# Editing a minibinder against MraZ

MraZ is a bacterial transcriptional regulator, and the version targeted here came from Bacillota.

Target sequence: MFIGEYQHAIDSKNRIIIPSKFREELGDAFILTKGLDGCLYAYTMEEWKLLESKLKKLPLTNRNARAFVRFFFSGANEVTVDKQGRSLVPQNLLEYASINKEIVSIGVSTRIEIWSKEKWKEYNESDIDMDGIAEQMSELLI

The site was mostly helical. Target residues Leu51, Leu55, Leu58, Phe68 and Phe71 formed a hydrophobic surface, bordered by polar Lys54, Asn62, Arg63 and Asn64. The Leu36–Asp37 loop also contributed, as did a helix carrying Ile133, Met137 and Leu140. The binder was a three-helix protein of 73 residues.

Starting sequence: GMSLRDMSPEDRRANLRVMIFLAKELGYYGRDGRLLRLLAEAKAVTTTDDDERIARVAADVDDFFARLLRRRR

Here is the predicted structure of the unmutated complex.
């Protein structure tokens, strides 16, 4: 289970140091893909296999549902963690997430989200109706 | 691929369940909660026999995701 928020940076060789709190559970390799809010999602290999198996069973008869799944899988990359705890982030993912230097990694239970620090600040400063969101999440039993 | 307007009422209901599943599993939360409100309505209609309401909600959900995907390209 991933929890917490960690501020860190990408280096000049497009590598990030995986926060120590995440490293043991994340393992030596993980899946990195595009997140829906302009961030990156990181999944353990185990969680990725579970998600993949669930998605393969879906009756994707709708064009937009197939496009949504295609977007998610086409951005997915297996990434390794080196002996210093660093991972090379693919260039296309850096561009997607607008990551230049400063990043924030957050634990969201079954995944890690990696944000540019600027986008994370913008997201947190946006006009989000948290009371309305909480009410609607209760109706979805989330 | 097939659009929601070409689907039977039963297929629209199944597609709504797929879209709810995707939003839940991927943890997507819109900035203003609009997606969450729409998904709550979608969940409510999947248990009804009101085919006209199901069709309206299915079209709204499909349109929302289509706009979202265009912005992320």
């Amino acid at each position: 289970m991933f929890i917490g928020e960690y501020q860190h940076a990408i280096d000049s060789k497009n590598r990030i140091i995986i926060p120590s709190k995440f490293r043991e559970e994340l393992g030596d390799a993980f899946i990195l893909t595009k997140g829906l809010d302009g961030c990156l999602y990181a999944y353990t290999m185990e969680e990725w296999k579970l998600l993949e198996s669930k998605l393969k069973k879906l009756p994707l008869t709708n064009r937009n549902a197939r496009a949504f799944v295609r977007f998610f899988f086409s951005g997915a990359n297996e990434v390794t963690v080196d002996k210093q705890g660093r991972s090379l982030v693919p260039q296309n993912l850096l561009e997607y997430a607008s990551i230049n230097k400063e990043i924030v990694s957050i634990g969201v239970s079954t995944r890690i989200e990696i944000w540019s620090k600027e986008k994370w600040k913008e997201y947190n400063e946006s006009d989000i109706d948290m009371d309305g969101i909480a009410e609607q999440m209760s109706e979805l039993l989330i | 691929g097939m659009s929601l307007r070409d689907m039977s009422p039963e297929d629209r209901r199944a597609n709504l369940r797929v879209m709810i599943f995707l939003a839940k599993e991927l943890g997507y939360y819109g900035r203003d909660g609009r997606l969450l409100r729409l998904l709550a309505e979608a969940k409510a209609v999947t248990t009804t026999d009101d085919d006209e309401r199901i069709a309206r909600v299915a079209a709204d959900v499909d349109d929302f995701f289509a706009r979202l995907l265009r912005r992320r390209r």

Every structure and outcome here was computed rather than measured, with each edit judged by how a model rated the predicted interface. Each design was made from the best one so far, called the working design.

## D32N

The binder's Asp32, a loop residue with no steady target contact, became asparagine. The design came out about level in the prediction, and the starting sequence was kept. The variant could not be placed confidently, so the structural effect of removing the charge remained unclear.

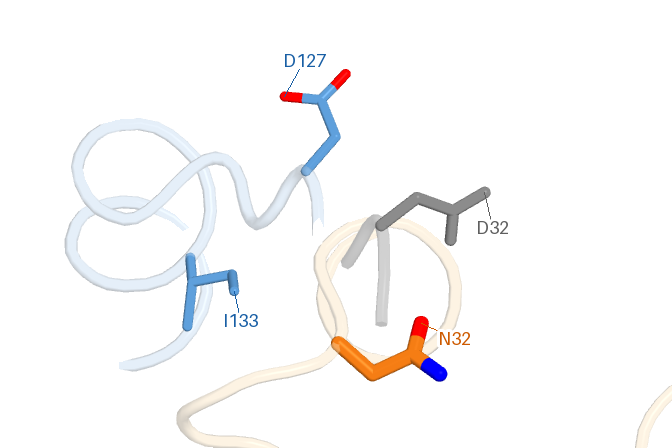
D32N laid onto the earlier pose, with the old side chain gray, the new one orange, and target Asp127 and Ile133 blue. These views use one predicted model apiece and draw its polar contacts as dashes; the description keeps to bonds found in a majority of the models.

## L16I

Leu16, in the binder's first helix, had no steady target contact and was changed to isoleucine. This came out far ahead in the prediction and became the working design.

Ile16 made no steady contact either, but its neighbours changed partners. Binder Asn15 gained a hydrogen bond to target Asn64, and binder Val18 settled against target Asn62 and Ala65, replacing contacts from binder Met7, Asn15 and Met19. Isoleucine branches closer to the backbone than leucine, which may have adjusted how the helix sat.

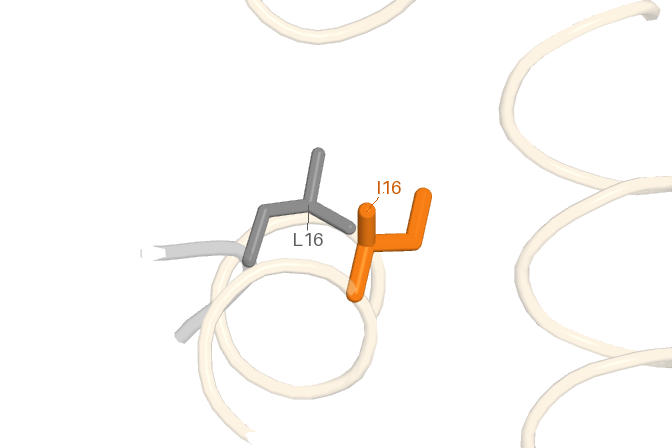
L16I, with no target residue close enough to draw.

## L4S/K43I

Binder Leu4, a loop residue off the interface, became serine, while Lys43, resting on target Leu140 from the second helix, became isoleucine. The prediction was essentially unchanged, and neither edit was kept. Ser4 stayed clear of the target and Ile43 still met Leu140, suggesting that this contact relied on carbon atoms more than charge.

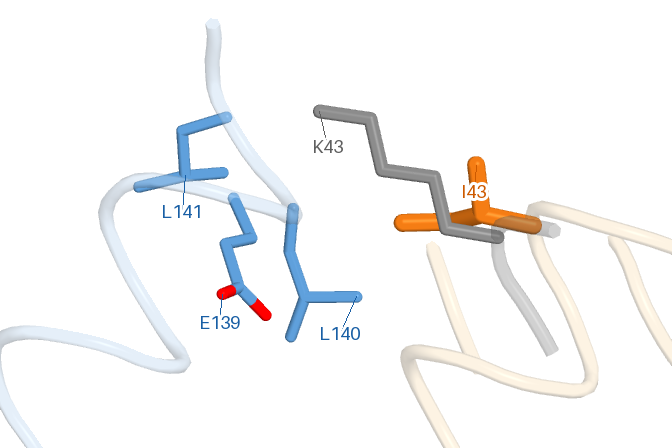
K43I with target Glu139, Leu140 and Leu141.

## K43Y/R71Y

Tyrosine replaced both binder Lys43, against target Leu140, and Arg71, a loop residue without a steady partner. The pair came out behind in the prediction.

Tyr43 kept the Leu140 contact and Tyr71 reached target Tyr96. However, binder Phe21 lost target Lys54, and binder Leu36 lost target Gln136 and Met137. New contacts may have come at the expense of better ones, though neither edit could be singled out.

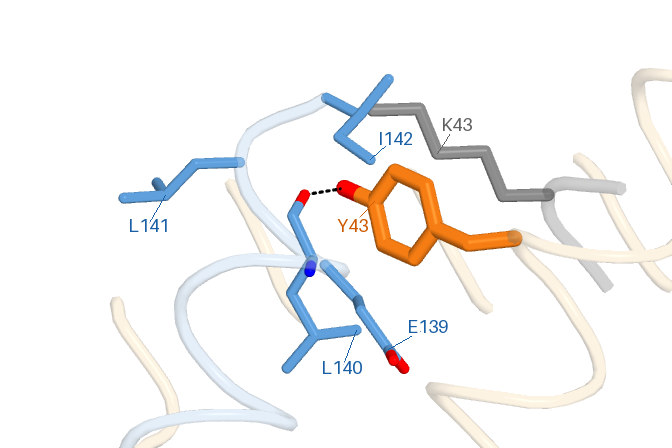
K43Y beside target Glu139 through Ile142.

## K24E

Lys24, in the binder's first helix, only grazed target Ile142. Reversing its charge with glutamate put the design behind in the prediction. Glu24 had no steady partner, and so small a contact change explained little. A longer-range electrostatic effect was possible.

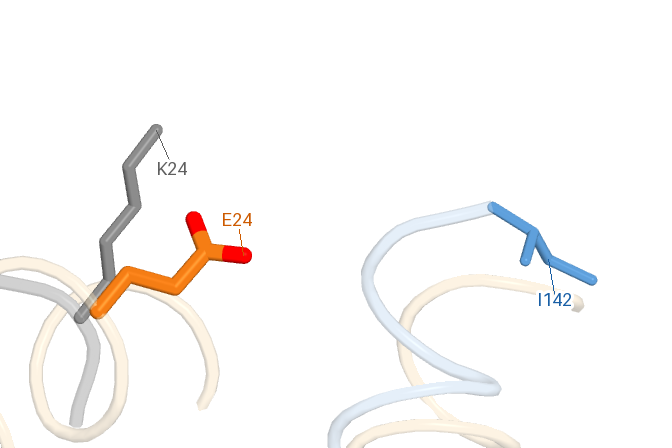
K24E with target Ile142.

## G33D/L68N

Binder Gly33, a loop residue brushing target Ile133 and Gln136, became aspartate. Leu68, in the third helix against target Leu36, became asparagine. The design came out far behind in the prediction, with no reliable pose. The loop may have needed glycine's small size and flexibility, or polar asparagine may have spoiled a hydrophobic contact.

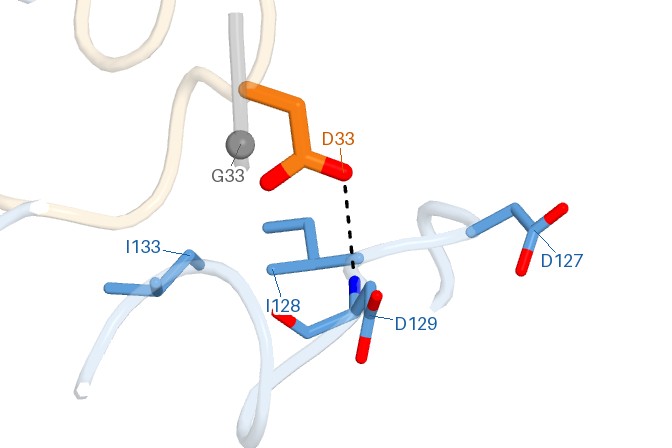
G33D with target Asp127, Ile128, Asp129 and Ile133.

## R31W

Tryptophan replaced the binder's loop residue Arg31, which lay against target Tyr123. In the prediction, this fell behind the working design.

Trp31 only skimmed target Asp37 and Ile128, and the binder shifted. Despite some new contacts, its Phe21 lost target Lys54 and Leu55, its Tyr28 lost a hydrogen bond to target Asp37, and its Asp32 approached that same negative residue. The rigid ring probably fitted this spot less easily than flexible arginine.

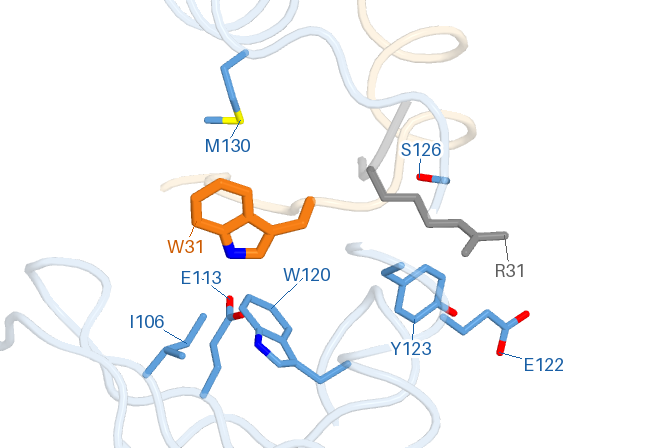
R31W with target residues including Glu113, Trp120 and Tyr123.

## L39K

Leu39, in the binder's second helix, sat against target Leu140 and was changed to lysine. The result came out far behind in the prediction, and its placement was uncertain. The likely cost was putting a charge where two leucines had shielded each other from water.

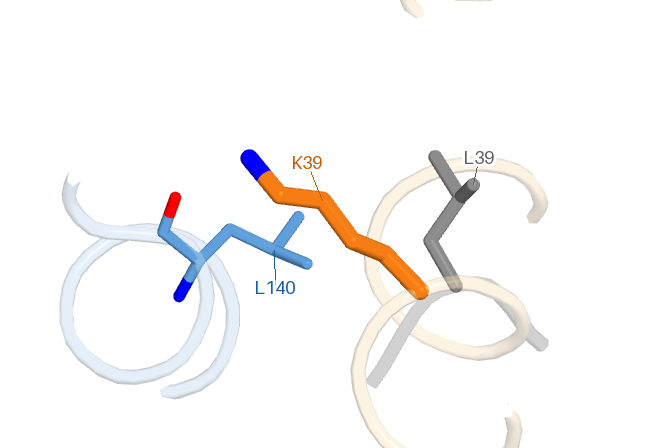
L39K laid onto the earlier pose, with target Leu140.

## L4I/F21E

Binder Leu4, still off the interface, became isoleucine. Phe21, which lay across target Lys54, Leu55 and Leu58 from the first helix, became glutamate. Together they came out far behind in the prediction.

Ile4 lightly touched target Asn62, while Glu21 retained only Leu58, and the contacts gained with L16I disappeared. Since position 4 had tolerated serine, exchanging a broad hydrophobic ring for a charge seemed the likelier cause.

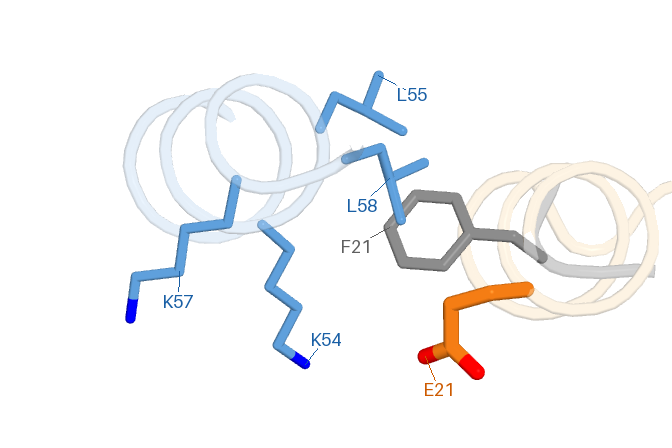
F21E with target Lys54, Leu55, Lys57 and Leu58.

## D11N/L36V

Binder Asp11, in the first helix and just reaching target Asn62, became asparagine. Binder Leu36, in the second helix against target Ile133, Gln136 and Met137, became valine. The prediction placed this design far behind.

Asn11 had no steady contact, and Val36 kept the same partners. Elsewhere, the contacts gained with L16I were lost as the binder's N-terminus met target Asn62 and Arg63. Shorter valine may have fitted less snugly, but the contacts did not settle which edit mattered.

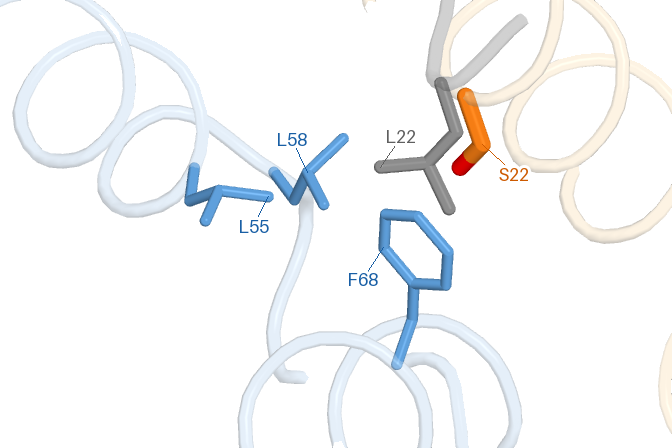
L36V with target Ile133, Gln136, Met137 and Leu140.

## F21Q/D32A

Glutamine replaced binder Phe21 against target Lys54, Leu55 and Leu58, and alanine replaced Asp32, now in faint contact with target Asp127 and Ile133. This design came out far behind in the prediction and had no dependable pose. Glutamine is uncharged, so the result hinted that losing the ring was costly in itself, although D32A may have contributed.

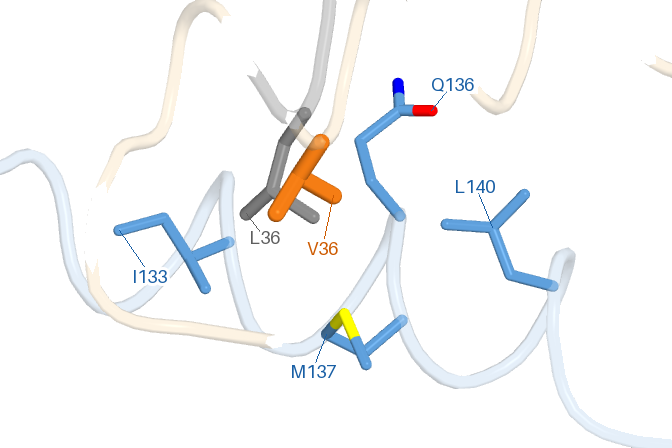
F21Q with target Lys54, Leu55, Lys57 and Leu58.

## F21L/G27Y

Binder Phe21, on that same patch, became leucine, while Gly27, a loop residue grazing target Arg111, became tyrosine. The pair landed far behind in the prediction, without a trustworthy placement. Leucine is hydrophobic but may have covered too little of the patch. Equally, tyrosine may have crowded a turn suited to glycine.

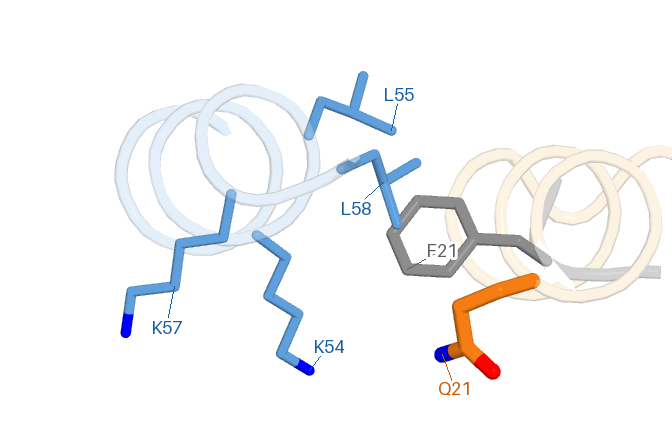
F21L with target Lys54, Leu55, Lys57 and Leu58.

## I20A/I54A

Alanine replaced binder Ile20 in the first helix and Ile54 in the third, neither of which steadily touched the target. The design came out ahead in the prediction, and both edits joined L16I in the working design.

Neither alanine made steady contact, but the pose shifted. Binder Ala14 took over target Pro59 and Asn62 from binder Val18, binder Arg17 gained a hydrogen bond to the backbone of target Lys57, and binder Leu22 left target Leu58. Small, helix-favoring alanines may have let the bundle settle differently, though their separate effects were unknown.

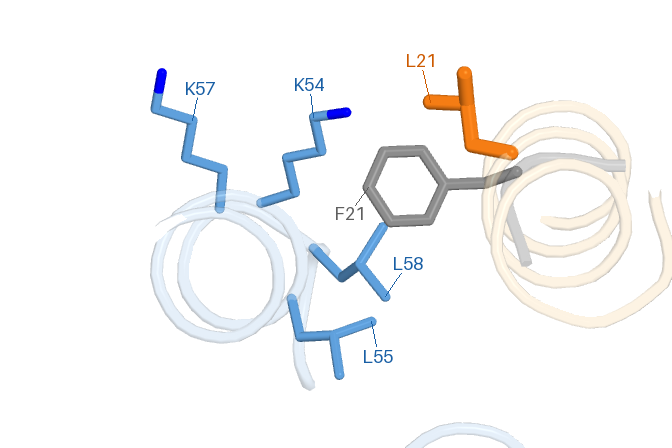
I20A, with no target residue near enough to draw.

## L26G/L69W

Binder Leu26, in the first helix, touched target Leu51 and Phe68 and made a backbone hydrogen bond to Arg111. It became glycine, while Leu69, in the third helix against target Ala67, Phe68 and Phe71, became tryptophan. In the prediction, the pair came out far behind.

Trp69 kept those partners, but Gly26 offered only a backbone hydrogen bond to target Tyr41. Binder Phe21 also lost target Leu58. Glycine probably left a gap and loosened the helix, although tryptophan's bulk could also have hurt.

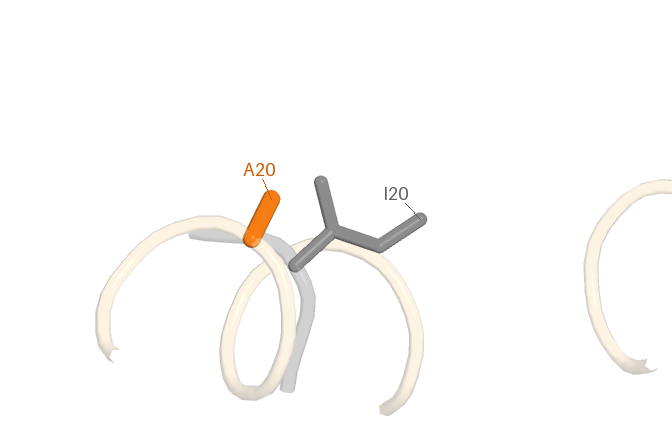
L69W with target Asn64, Ala67, Phe68 and Phe71.

## M2D/V18D

Aspartate replaced binder Met2, a loop residue without steady contact, and Val18, which rested on target Ala65 from the first helix. The design finished far behind in the prediction.

In a shifted pose, Asp2 formed salt bridges with target Arg63 and Arg66. Asp18 lay against target Leu58 and Pro59, and binder Ala14 lost its contacts. Pressing a charge against nonpolar side chains may have cost more than the salt bridges returned.

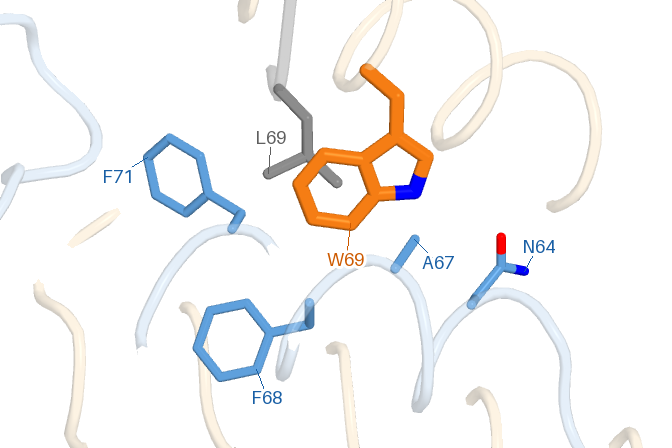
V18D with target residues including Leu58, Pro59 and Ala65.

## D32N with L16I/I20A/I54A

The binder's Asp32, now just brushing target Asp127, was again changed to asparagine. It came out about even in the prediction and was not kept. Asn32 lightly touched target Asp127 and Ile128, and binder Asp11 gained a hydrogen bond to target Asn62. The charge at this peripheral position seemed to matter little.

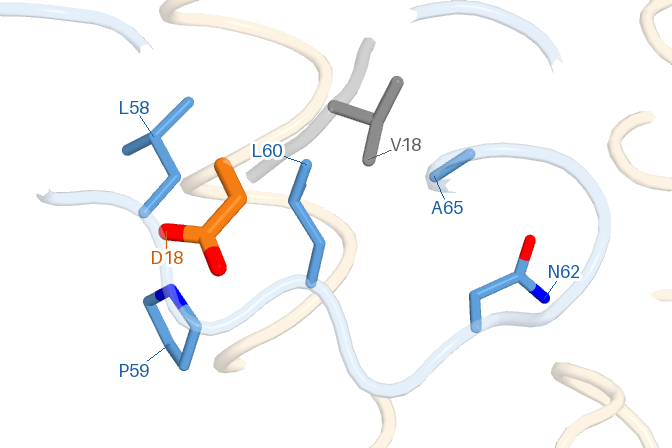
D32N with target Asp127, Ile128, Asp129 and Ile133.

## V18S/K24Y

In the binder's first helix, serine replaced Val18 against target Ala65, and tyrosine replaced Lys24, now resting on target Ile142. The design came out far behind in the prediction, with no convincing pose. Like V18D, this suggested a need for a nonpolar residue at position 18, but K24E had shown that position 24 was sensitive too.

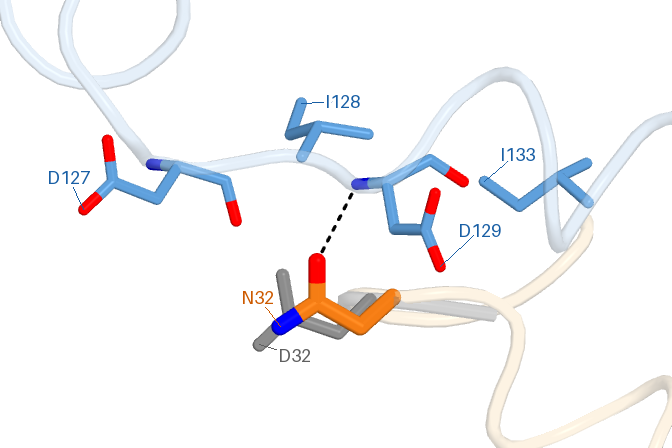
V18S laid onto the earlier pose, with target Leu58, Pro59, Asn62 and Ala65.

## The resulting design

The best design carried L16I/I20A/I54A. It came out far ahead of the start in the prediction, and its modelled interface was confident.

Final sequence: GMSLRDMSPEDRRANIRVMAFLAKELGYYGRDGRLLRLLAEAKAVTTTDDDERAARVAADVDDFFARLLRRRR

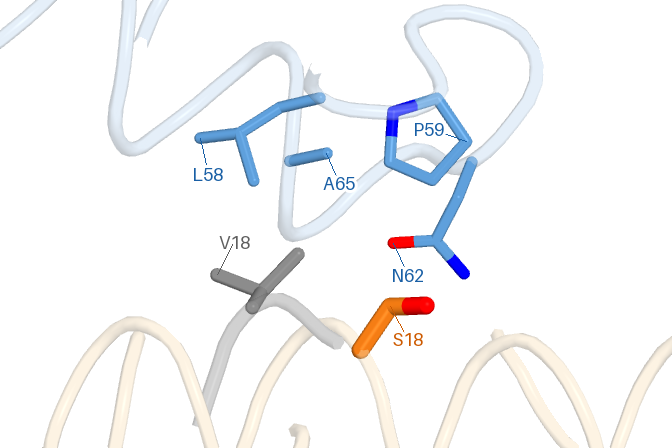

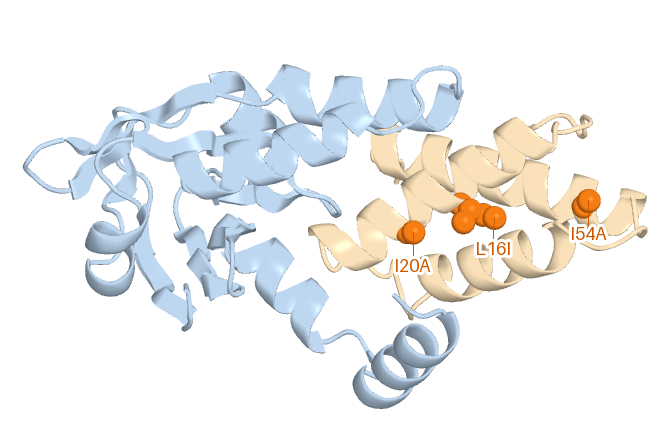

The whole final complex, with the target pale blue, the binder pale orange, and side chains that differ from the start as orange spheres.

## What MraZ wants from a binder

The predictions favored hydrophobic coverage of the target's Leu51–Phe71 region by binder Phe21, Leu22, Leu26 and Leu69, with a compact nonpolar residue at position 18 and, apparently, an aromatic ring at 21. Binder Tyr29, Leu36 and Leu39 covered the target's Ile133–Leu140 helix. The clearest evidence was for leucine at binder positions 22 and 39, since the other edited core positions were changed only in pairs.

Polar contacts lined the edges of the favored model. Binder Glu25 and Asp62 formed salt bridges with target Lys54 and Arg63, respectively, while binder Asn15 hydrogen-bonded to target Asn62 and Asn64, and binder Tyr28 to target Asp37.

The predictions disfavored designs that shrank the hydrophobic anchors, made them polar, or put large rings into the binder's loops, even when new contacts appeared. They favored keeping those anchors and making modest edits to helix positions outside the interface, which seemed to improve how the binder sat.